# Ranking mutations in a minibinder against a DUF3783 domain-containing protein

The target is a bacterial DUF3783 domain-containing protein.

Target sequence: MDGSPRLLVWNFTQDEKARLDHMLEMVQAPPAHAIAPERGHLVVRDILHTDTTGEEPFQCDEKIVLFYNIPQKGIYFLIQKFKDAGLPKPIFAVVTEHSINWPFSELAEHLIAERNAVQSRQSKQEDSA

Starting binder: MPPPPGAFRDIDEYQIELYKLIKFDPGEDPEVSARKSYERMLRYIEGMDLSPEERAFYRRVAREFYEDALREIREERARAAQ

Computed backbone of the complex, before any changes:
């Protein structure tokens, strides 16, 4: 993945985004760019590399953080710093050579579905124990 | 249309815990440290109460962490050798 490293963040409030930006600055990490609701249906590649304004807002109440062009150990370092900074827990994911070609809205729905499926299996396991 | 394998890399709490098991000792060959870390991750996964599907997934994650570590070690050696 070639391009300026960054985070894409979804559904962070102004206060949460400011806290995130402060943490990233303190550890000299790549910047975070918020995905505006009206850009949520754009393909991730276009969100990263263009100023295209979408037309229809995407609505999703989950918080999502996508890592773009960040080495794996940097990703795990930043996830710990999220927790240390007291930021609300988002769904974390990496932009891949495949997901970069997906509309962000479809990627988000898939991430939520996968998280819910994993949680459902874990709950059934605990109840059966 | 189903996503291809690896299209989707969400990162959950178990993956975060697995990553914390990676340790490199300064007086040790880093490939040995990487292998020990990998074995530690596998033991951690075997001690978890996981479905077969979940266990296979986390074993794949552990393998990927190990392969990435080896790649980085070998690249660093290449730079140090000129």
């Amino acid at each position: 993945m070639d391009g300026s490293p960054r985070l894409l963040v979804w559904n962070f409030t102004q206060d949460e985004k400011a806290r995130l930006d402060h943490m990233l600055e303190m550890v000299q990490a790549p910047p975070a760019h918020a995905i505006a609701p009206e850009r949520g249906h754009l393909v991730v590649r276009d969100i990263l590399h263009t100023d295209t304004t979408g037309e229809e807002p995407f609505q999703c109440d989950e918080k999502i953080v996508l890592f773009y062009n960040i080495p794996q150990k940097g990703i795990y370092f930043l996830i710990q710093k999220f927790k240390d900074a007291g930021l609300p827990k988002p769904i974390f994911a990496v932009v891949t050579e495949h997901s970069i070609n997906w509309p962000f809205s479809e990627l988000a729905e898939h991430l939520i579905a996968e998280r819910n499926a994993v949680q459902s299996r874990q709950s059934k396991q605990e109840d059966s124990a | 249309m189903p996503p291809p394998p690896g299209a989707f890399r969400d990162i959950d709490e178990y993956q975060i815990e697995l990553y914390k098991l990676i340790k490199f000792d300064p007086g040790e060959d880093p490939e040995v440290s990487a292998r020990k870390s990998y074995e530690r991750m596998l033991r951690y996964i075997e001690g978890m109460d996981l479905s077969p599907e979940e266990r296979a997934f986390y074993r794949r994650v552990a393998r990927e962490f190990y392969e990435d570590a080896l790649r980085e070690i070998r690249e660093e050696r290449a730079r140090a050798a000129q």

All structures and mutation effects here are computed predictions rather than measurements.

## E53R

Should the binder carry E53R, its predicted affinity falls sharply below that of the template, the best design so far and at this point the starting binder. E53, in helix 3, has no lasting target contact, so contacts do not explain why reversing its charge leaves the binder without a reliable placement. The template keeps E53.

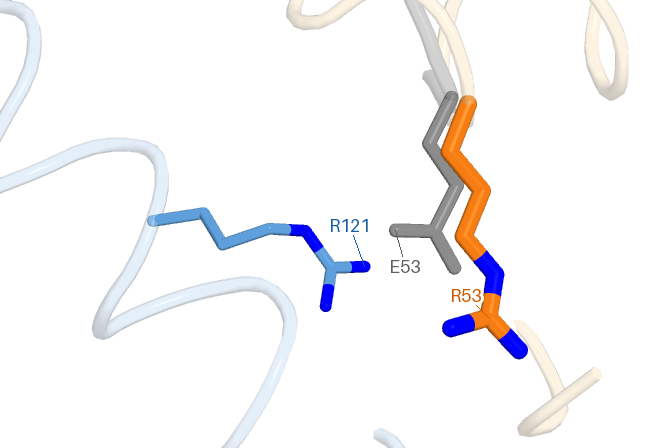
E53R overlaid on the template's pose near target R121, with the old side chain gray, the new one orange and the target blue. Dashes in these pictures mark polar contacts in a single prediction; the text follows the consensus of the predictions, so the two can differ.

## R9I

Swapped into the template, R9I leaves predicted binding about the same. In the binder's N-terminal loop, R9 hydrogen-bonds to target Q72 and pairs its backbone with target V94. Isoleucine instead pairs with target F92 and nestles among nonpolar target residues, including F67 and I75. The pose shifts, and binder F8 trades target L107 and H110 for I91. Gains and losses appear to cancel, and R9 stays.

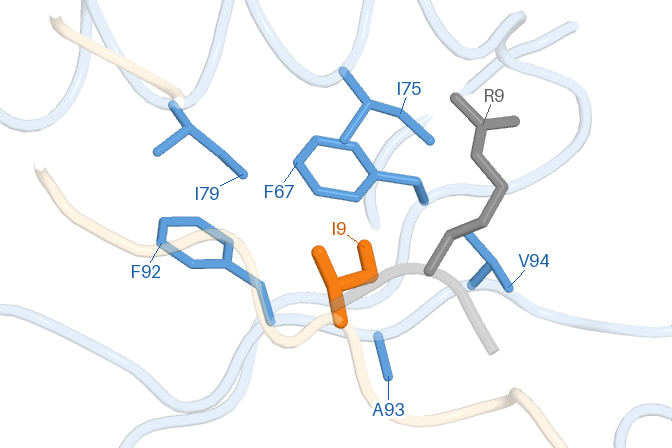
R9I, with the old binder overlaid on the new pose, among target F67, I75, F92 and V94.

## Y19Q+E54M+F65N

With Y19Q+E54M+F65N, the binder is predicted to rank far below the template. Binder Y19 in helix 1 and F65 in helix 3 both lean on target Y76, while binder E54 grazes target R121. The variant cannot be placed with confidence. Replacing two rings with polar amides plausibly strips the packing around Y76, but no mutation is isolated. None is kept.

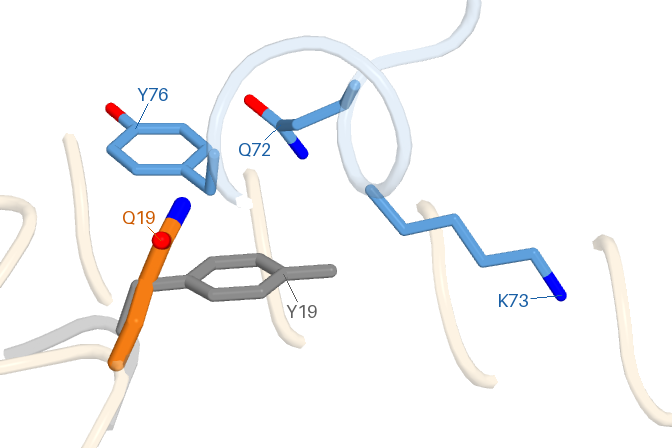
Y19Q overlaid on the template's pose beside target Q72, K73 and Y76.

## R9K+Y19M+E54D

According to the structural model, R9K+Y19M+E54D greatly decreases predicted binding, and no clear binding mode remains. Charges are preserved, but lysine may miss the hydrogen bond to target Q72, and methionine offers target Y76 no ring. The effects cannot be separated, and the template stands.

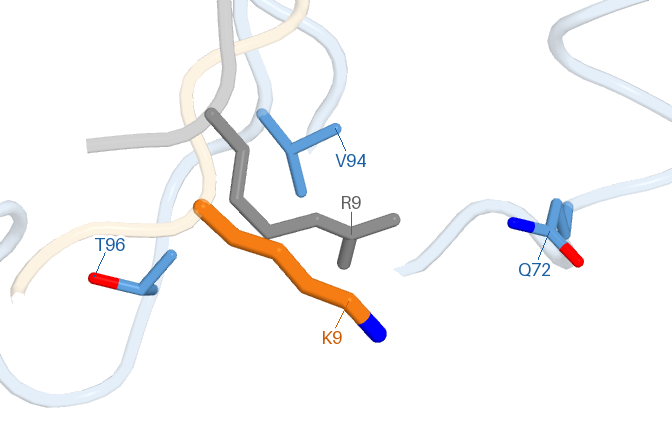
R9K beside target Q72, V94 and T96.

## I11F

Variant I11F behaves as a severely compromised binder in the prediction. Binder loop residue I11 fits among target Y76, I79, F92 and V94 while pairing its backbone with F92. With phenylalanine the placement becomes uncertain, suggesting that this hydrophobic site suits a branched chain better than a bulky ring. I11 stays.

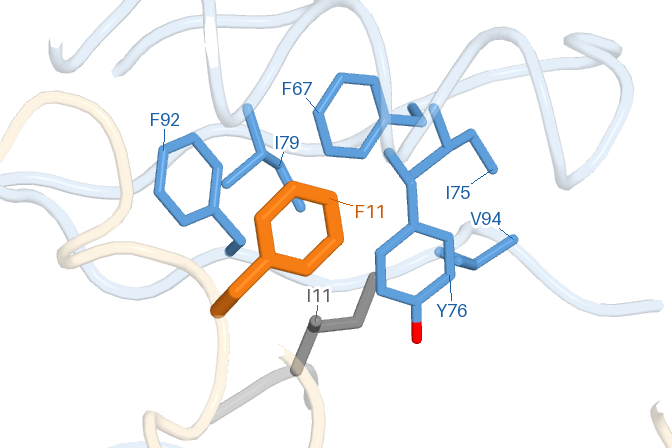
I11F overlaid on the template's pose among target Y76, I79, F92 and V94.

## S51Y

The computed binding call for S51Y is a large loss. S51 lies in a binder loop without persistent target contact, yet the much larger tyrosine leaves no dependable pose. The contacts offer no explanation, and the mutation is dropped.

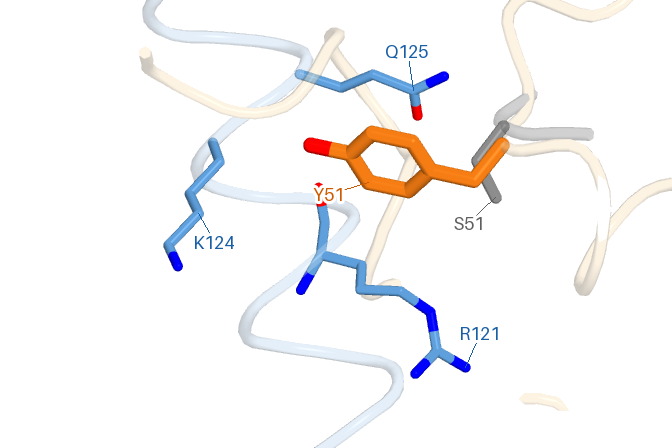
S51Y overlaid on the template's pose near target R121, K124 and Q125.

## A7G

Should the binder carry A7G, its affinity is expected to drop steeply. Binder A7 rests against target H98 and hydrogen-bonds through its backbone to target T96. Glycine removes the methyl group and may loosen the loop, which could explain why the variant finds no settled position. A7 is retained.

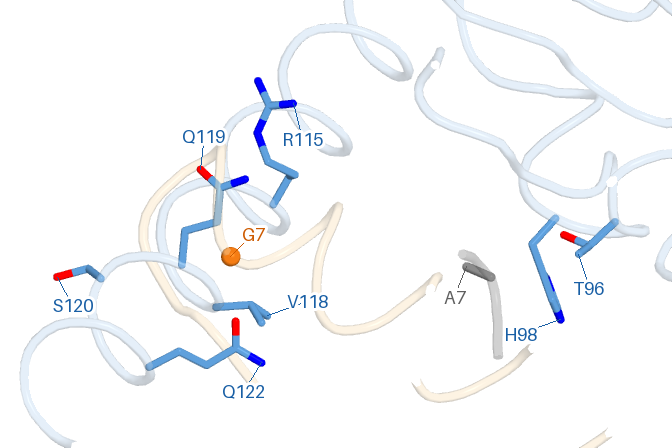
A7G overlaid on the template's pose, with target residues including T96 and H98.

## E72A

Introduced into the template, E72A badly impairs modelled binding. E72, in binder helix 3, forms a salt bridge with target K73. Alanine cannot supply that charge pairing, a possible reason the complex becomes poorly defined. The template is unchanged.

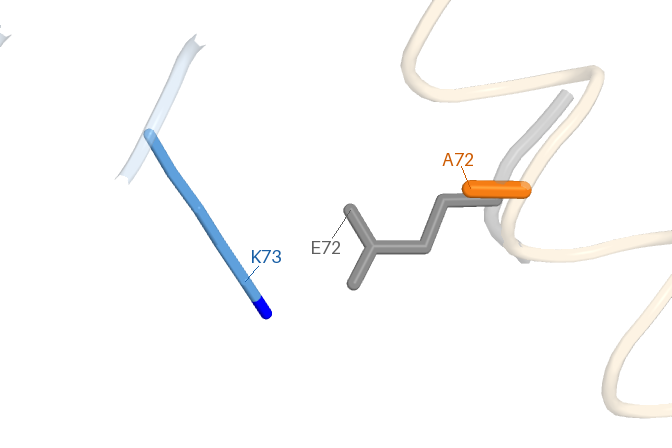
E72A overlaid on the template's pose beside target K73.

## D49N

With D49N, the binder is predicted to rank above the template. In a binder loop, D49 only brushes target Q125, whereas asparagine settles against it, and binder Y14 gains a hydrogen bond to the same glutamine. A neutral amide, able to donate as well as accept hydrogen bonds, may suit this neighbor better. This variant becomes the template.

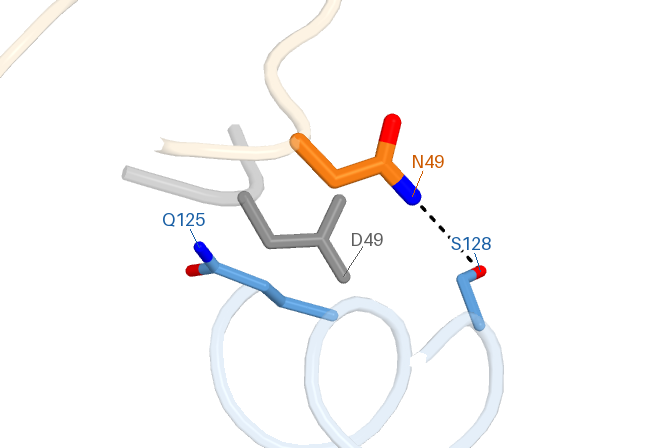
D49N beside target Q125 and S128.

## F8Y+Y19L+E54Y

In the structural model, F8Y+Y19L+E54Y strongly decreases predicted binding. In the template, binder F8 contacts target L107 and H110, binder Y19 meets target Y76, and binder E54 now forms a salt bridge with target R121. The variant has no trustworthy pose. An added hydroxyl, a lost ring or a lost charge could each contribute, and none is carried forward.

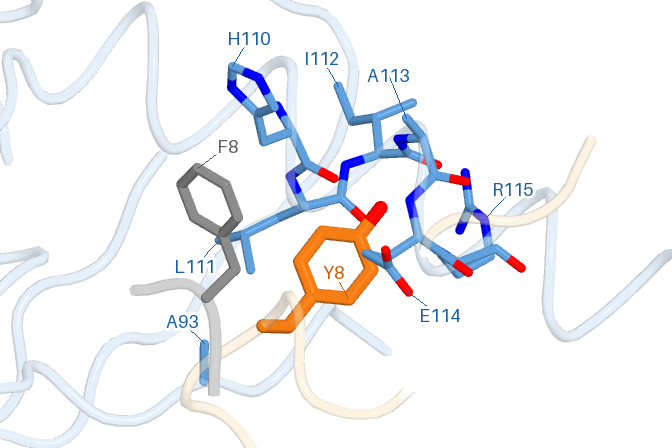
F8Y overlaid on the template's pose near target H110, L111 and E114.

## E13D

Variant E13D behaves, in the prediction, much like the template. E13, in binder helix 1, forms salt bridges with target K83 and K89. The shorter aspartate keeps only the bridge to K89, and binder D12 loses touch with target V118. Retaining a negative charge near K89 seems sufficient. E13 stays.

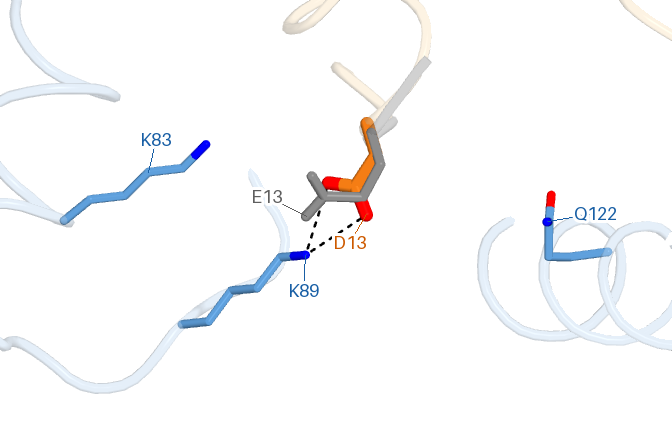
E13D with target K83, K89 and Q122.

## D12S

The predicted result for D12S is a large loss of binding. Binder loop residue D12 lies against target V118, and with serine the binder cannot be reliably positioned. E13D loses that same contact at little cost, so the contact alone does not explain this result. D12 is kept.

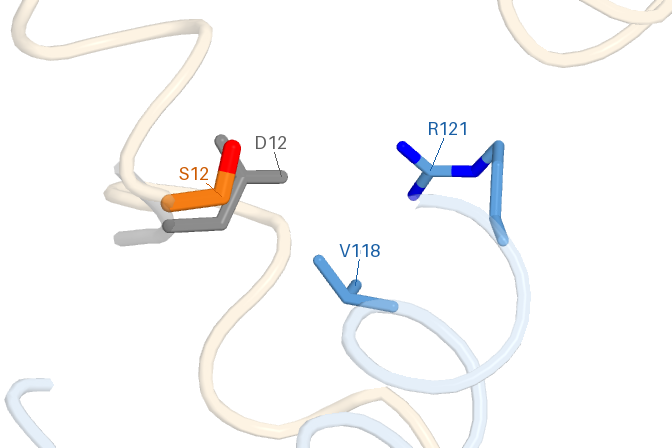
D12S overlaid on the template's pose near target V118 and R121.

## Y19I

Should the binder carry Y19I, its computed affinity falls a long way. Binder Y19 lies against target Y76, and isoleucine leaves the bound arrangement unresolved. This variant isolates position 19 and suggests that hydrophobicity alone cannot replace tyrosine's shape and reach. Y19 remains.

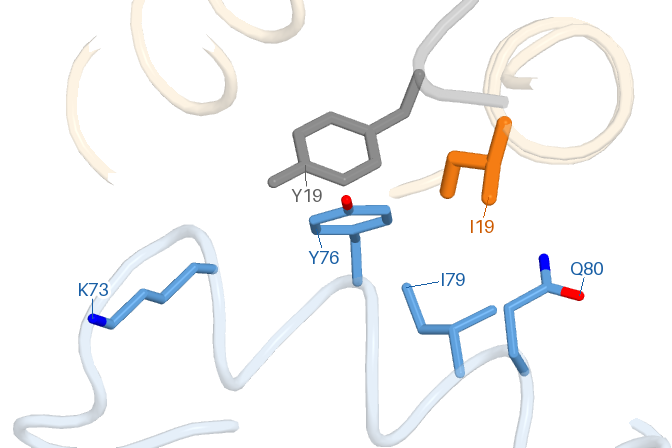
Y19I beside target K73, Y76, I79 and Q80.

## P3L+I16M+Y19F

Swapped into the template, P3L+I16M+Y19F severely impairs predicted binding. Binder P3 touches target W102, binder I16 meets target Y76 and I79, and binder Y19 also meets Y76. All the replacements are nonpolar, yet no convincing complex emerges. Loop rigidity, side-chain shape or the tyrosine hydroxyl could matter, and the set is discarded.

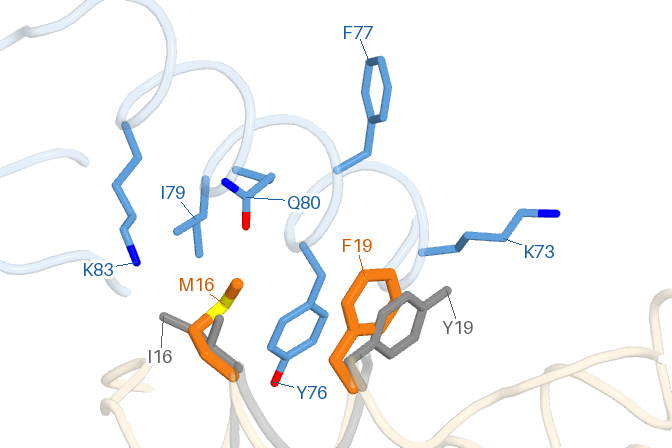
I16M and Y19F near target Y76, I79, Q80 and K83.

## R9G

With R9G, the binder is predicted to rank far above the template. Glycine preserves the backbone pairing with target V94, although hydrogen bonds from binder R9 and D68 to target Q72 disappear. Binder D10 gains contact with target E114, and binder I11 with target A93.

Since isoleucine only matches arginine, the advantage may come from having no side chain, which could let the loop seat more closely. R9G joins D49N in the template.

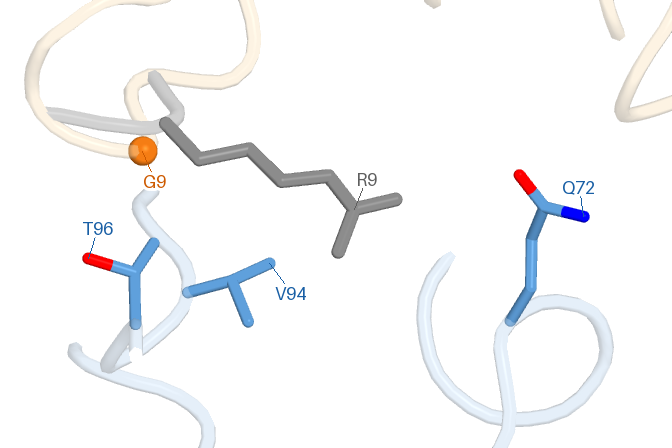
R9G beside target Q72, V94 and T96.

## M1N+F8V+D10Y

According to the structural model, M1N+F8V+D10Y increases predicted binding. Binder D10 holds a negative charge close to target E114. Tyrosine removes that likely repulsion and spreads across target I91, L111, E114, R115 and V118. Valine at binder position 8 keeps target W102 and H110 and exchanges L107 for L111 and E114, while position 1 makes no lasting contact either way.

Y10 offers the most obvious rationale, but no variant tests it alone. All three mutations enter the template.

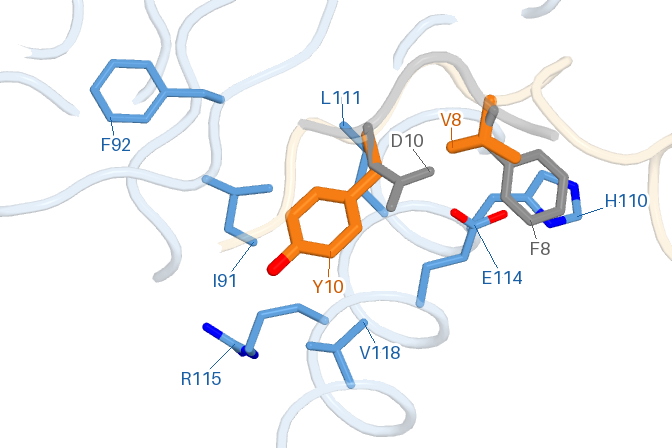
F8V and D10Y among target I91, H110, L111, E114, R115 and V118.

## I11T+I16A+F65L

Variant I11T+I16A+F65L is predicted to behave as a much weaker binder. Binder T11 keeps the backbone pairing with target F92 but loses target F67, Y76, I79 and V94. Binder A16 no longer reaches target I79, and binder L65 only skims target Q72 and Y76. Together, the smaller side chains appear to underfill this largely hydrophobic surface. The template stands.

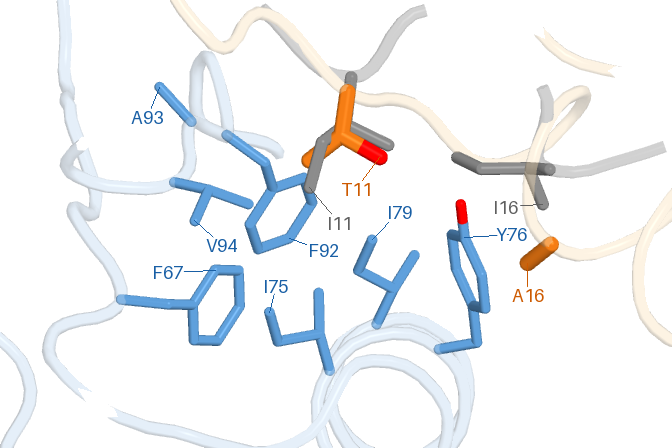
I11T and I16A among target F67, Y76, I79, F92 and V94.

## V8K+Y10W+N49L

The computed binding call for V8K+Y10W+N49L is a loss. Binder K8 gains a salt bridge with target E114 but leaves target L111, and binder W10 loses target I91. Binder L49 touches target Q125 without the backbone hydrogen bond that N49 makes in the template. Binder D12 and Y14 also part from target V118. The new charge pair apparently cannot offset these combined losses, and none of the mutations is kept.

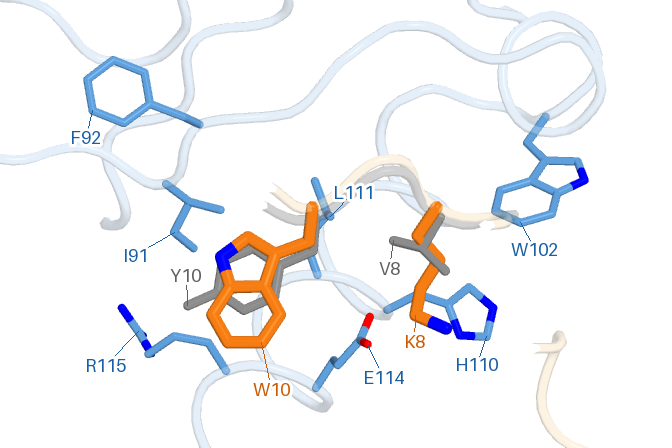
V8K and Y10W among target I91, W102, H110, L111 and E114.

## The resulting design

The best design overall carries M1N+F8V+R9G+D10Y+D49N. It ranks far above the start in predicted binding, and its interface is modelled with confidence.

Final binder: NPPPPGAVGYIDEYQIELYKLIKFDPGEDPEVSARKSYERMLRYIEGMNLSPEERAFYRRVAREFYEDALREIREERARAAQ

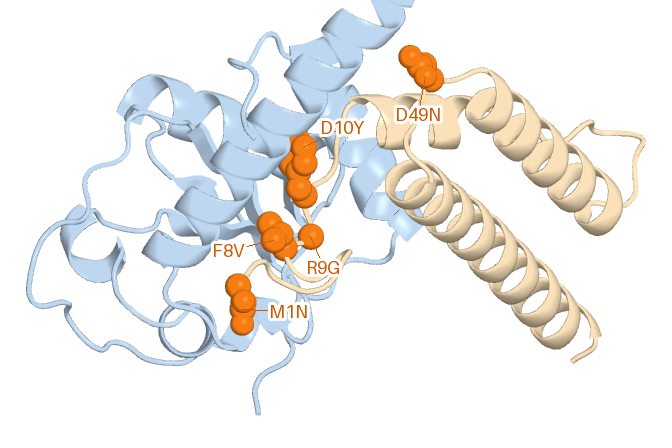
The whole final complex, with the target pale blue, the binder pale orange and side chains that differ from the start as orange spheres.

## What this target wants from a binder

The predictions favor an N-terminal loop that hydrogen-bonds through its backbone, with binder A7, G9 and I11 meeting target T96, V94 and F92, respectively. They prefer alanine at position 7, glycine at 9 and a branched hydrophobic side chain at 11. Valine at 8 and tyrosine at 10, supported only as part of a set, cover the target helix around L111 and E114.

On the binder's helices, the predictions favor substantial hydrophobic and aromatic side chains, I16, Y19 and F65, around target Y76. They also favor an acid at binder position 13 facing target K89, asparagine at 49 beside target Q125, and keeping binder D12 and E72. Binder E54 pairs with target R121, though it is never tested alone.

The changes to avoid, by these predictions, are phenylalanine at binder position 11, glycine at 7, isoleucine at 19 and thinner packing around target Y76, and probably an acid beside target E114. Positions without steady contacts also need care, since both S51Y and E53R sharply reduce predicted binding.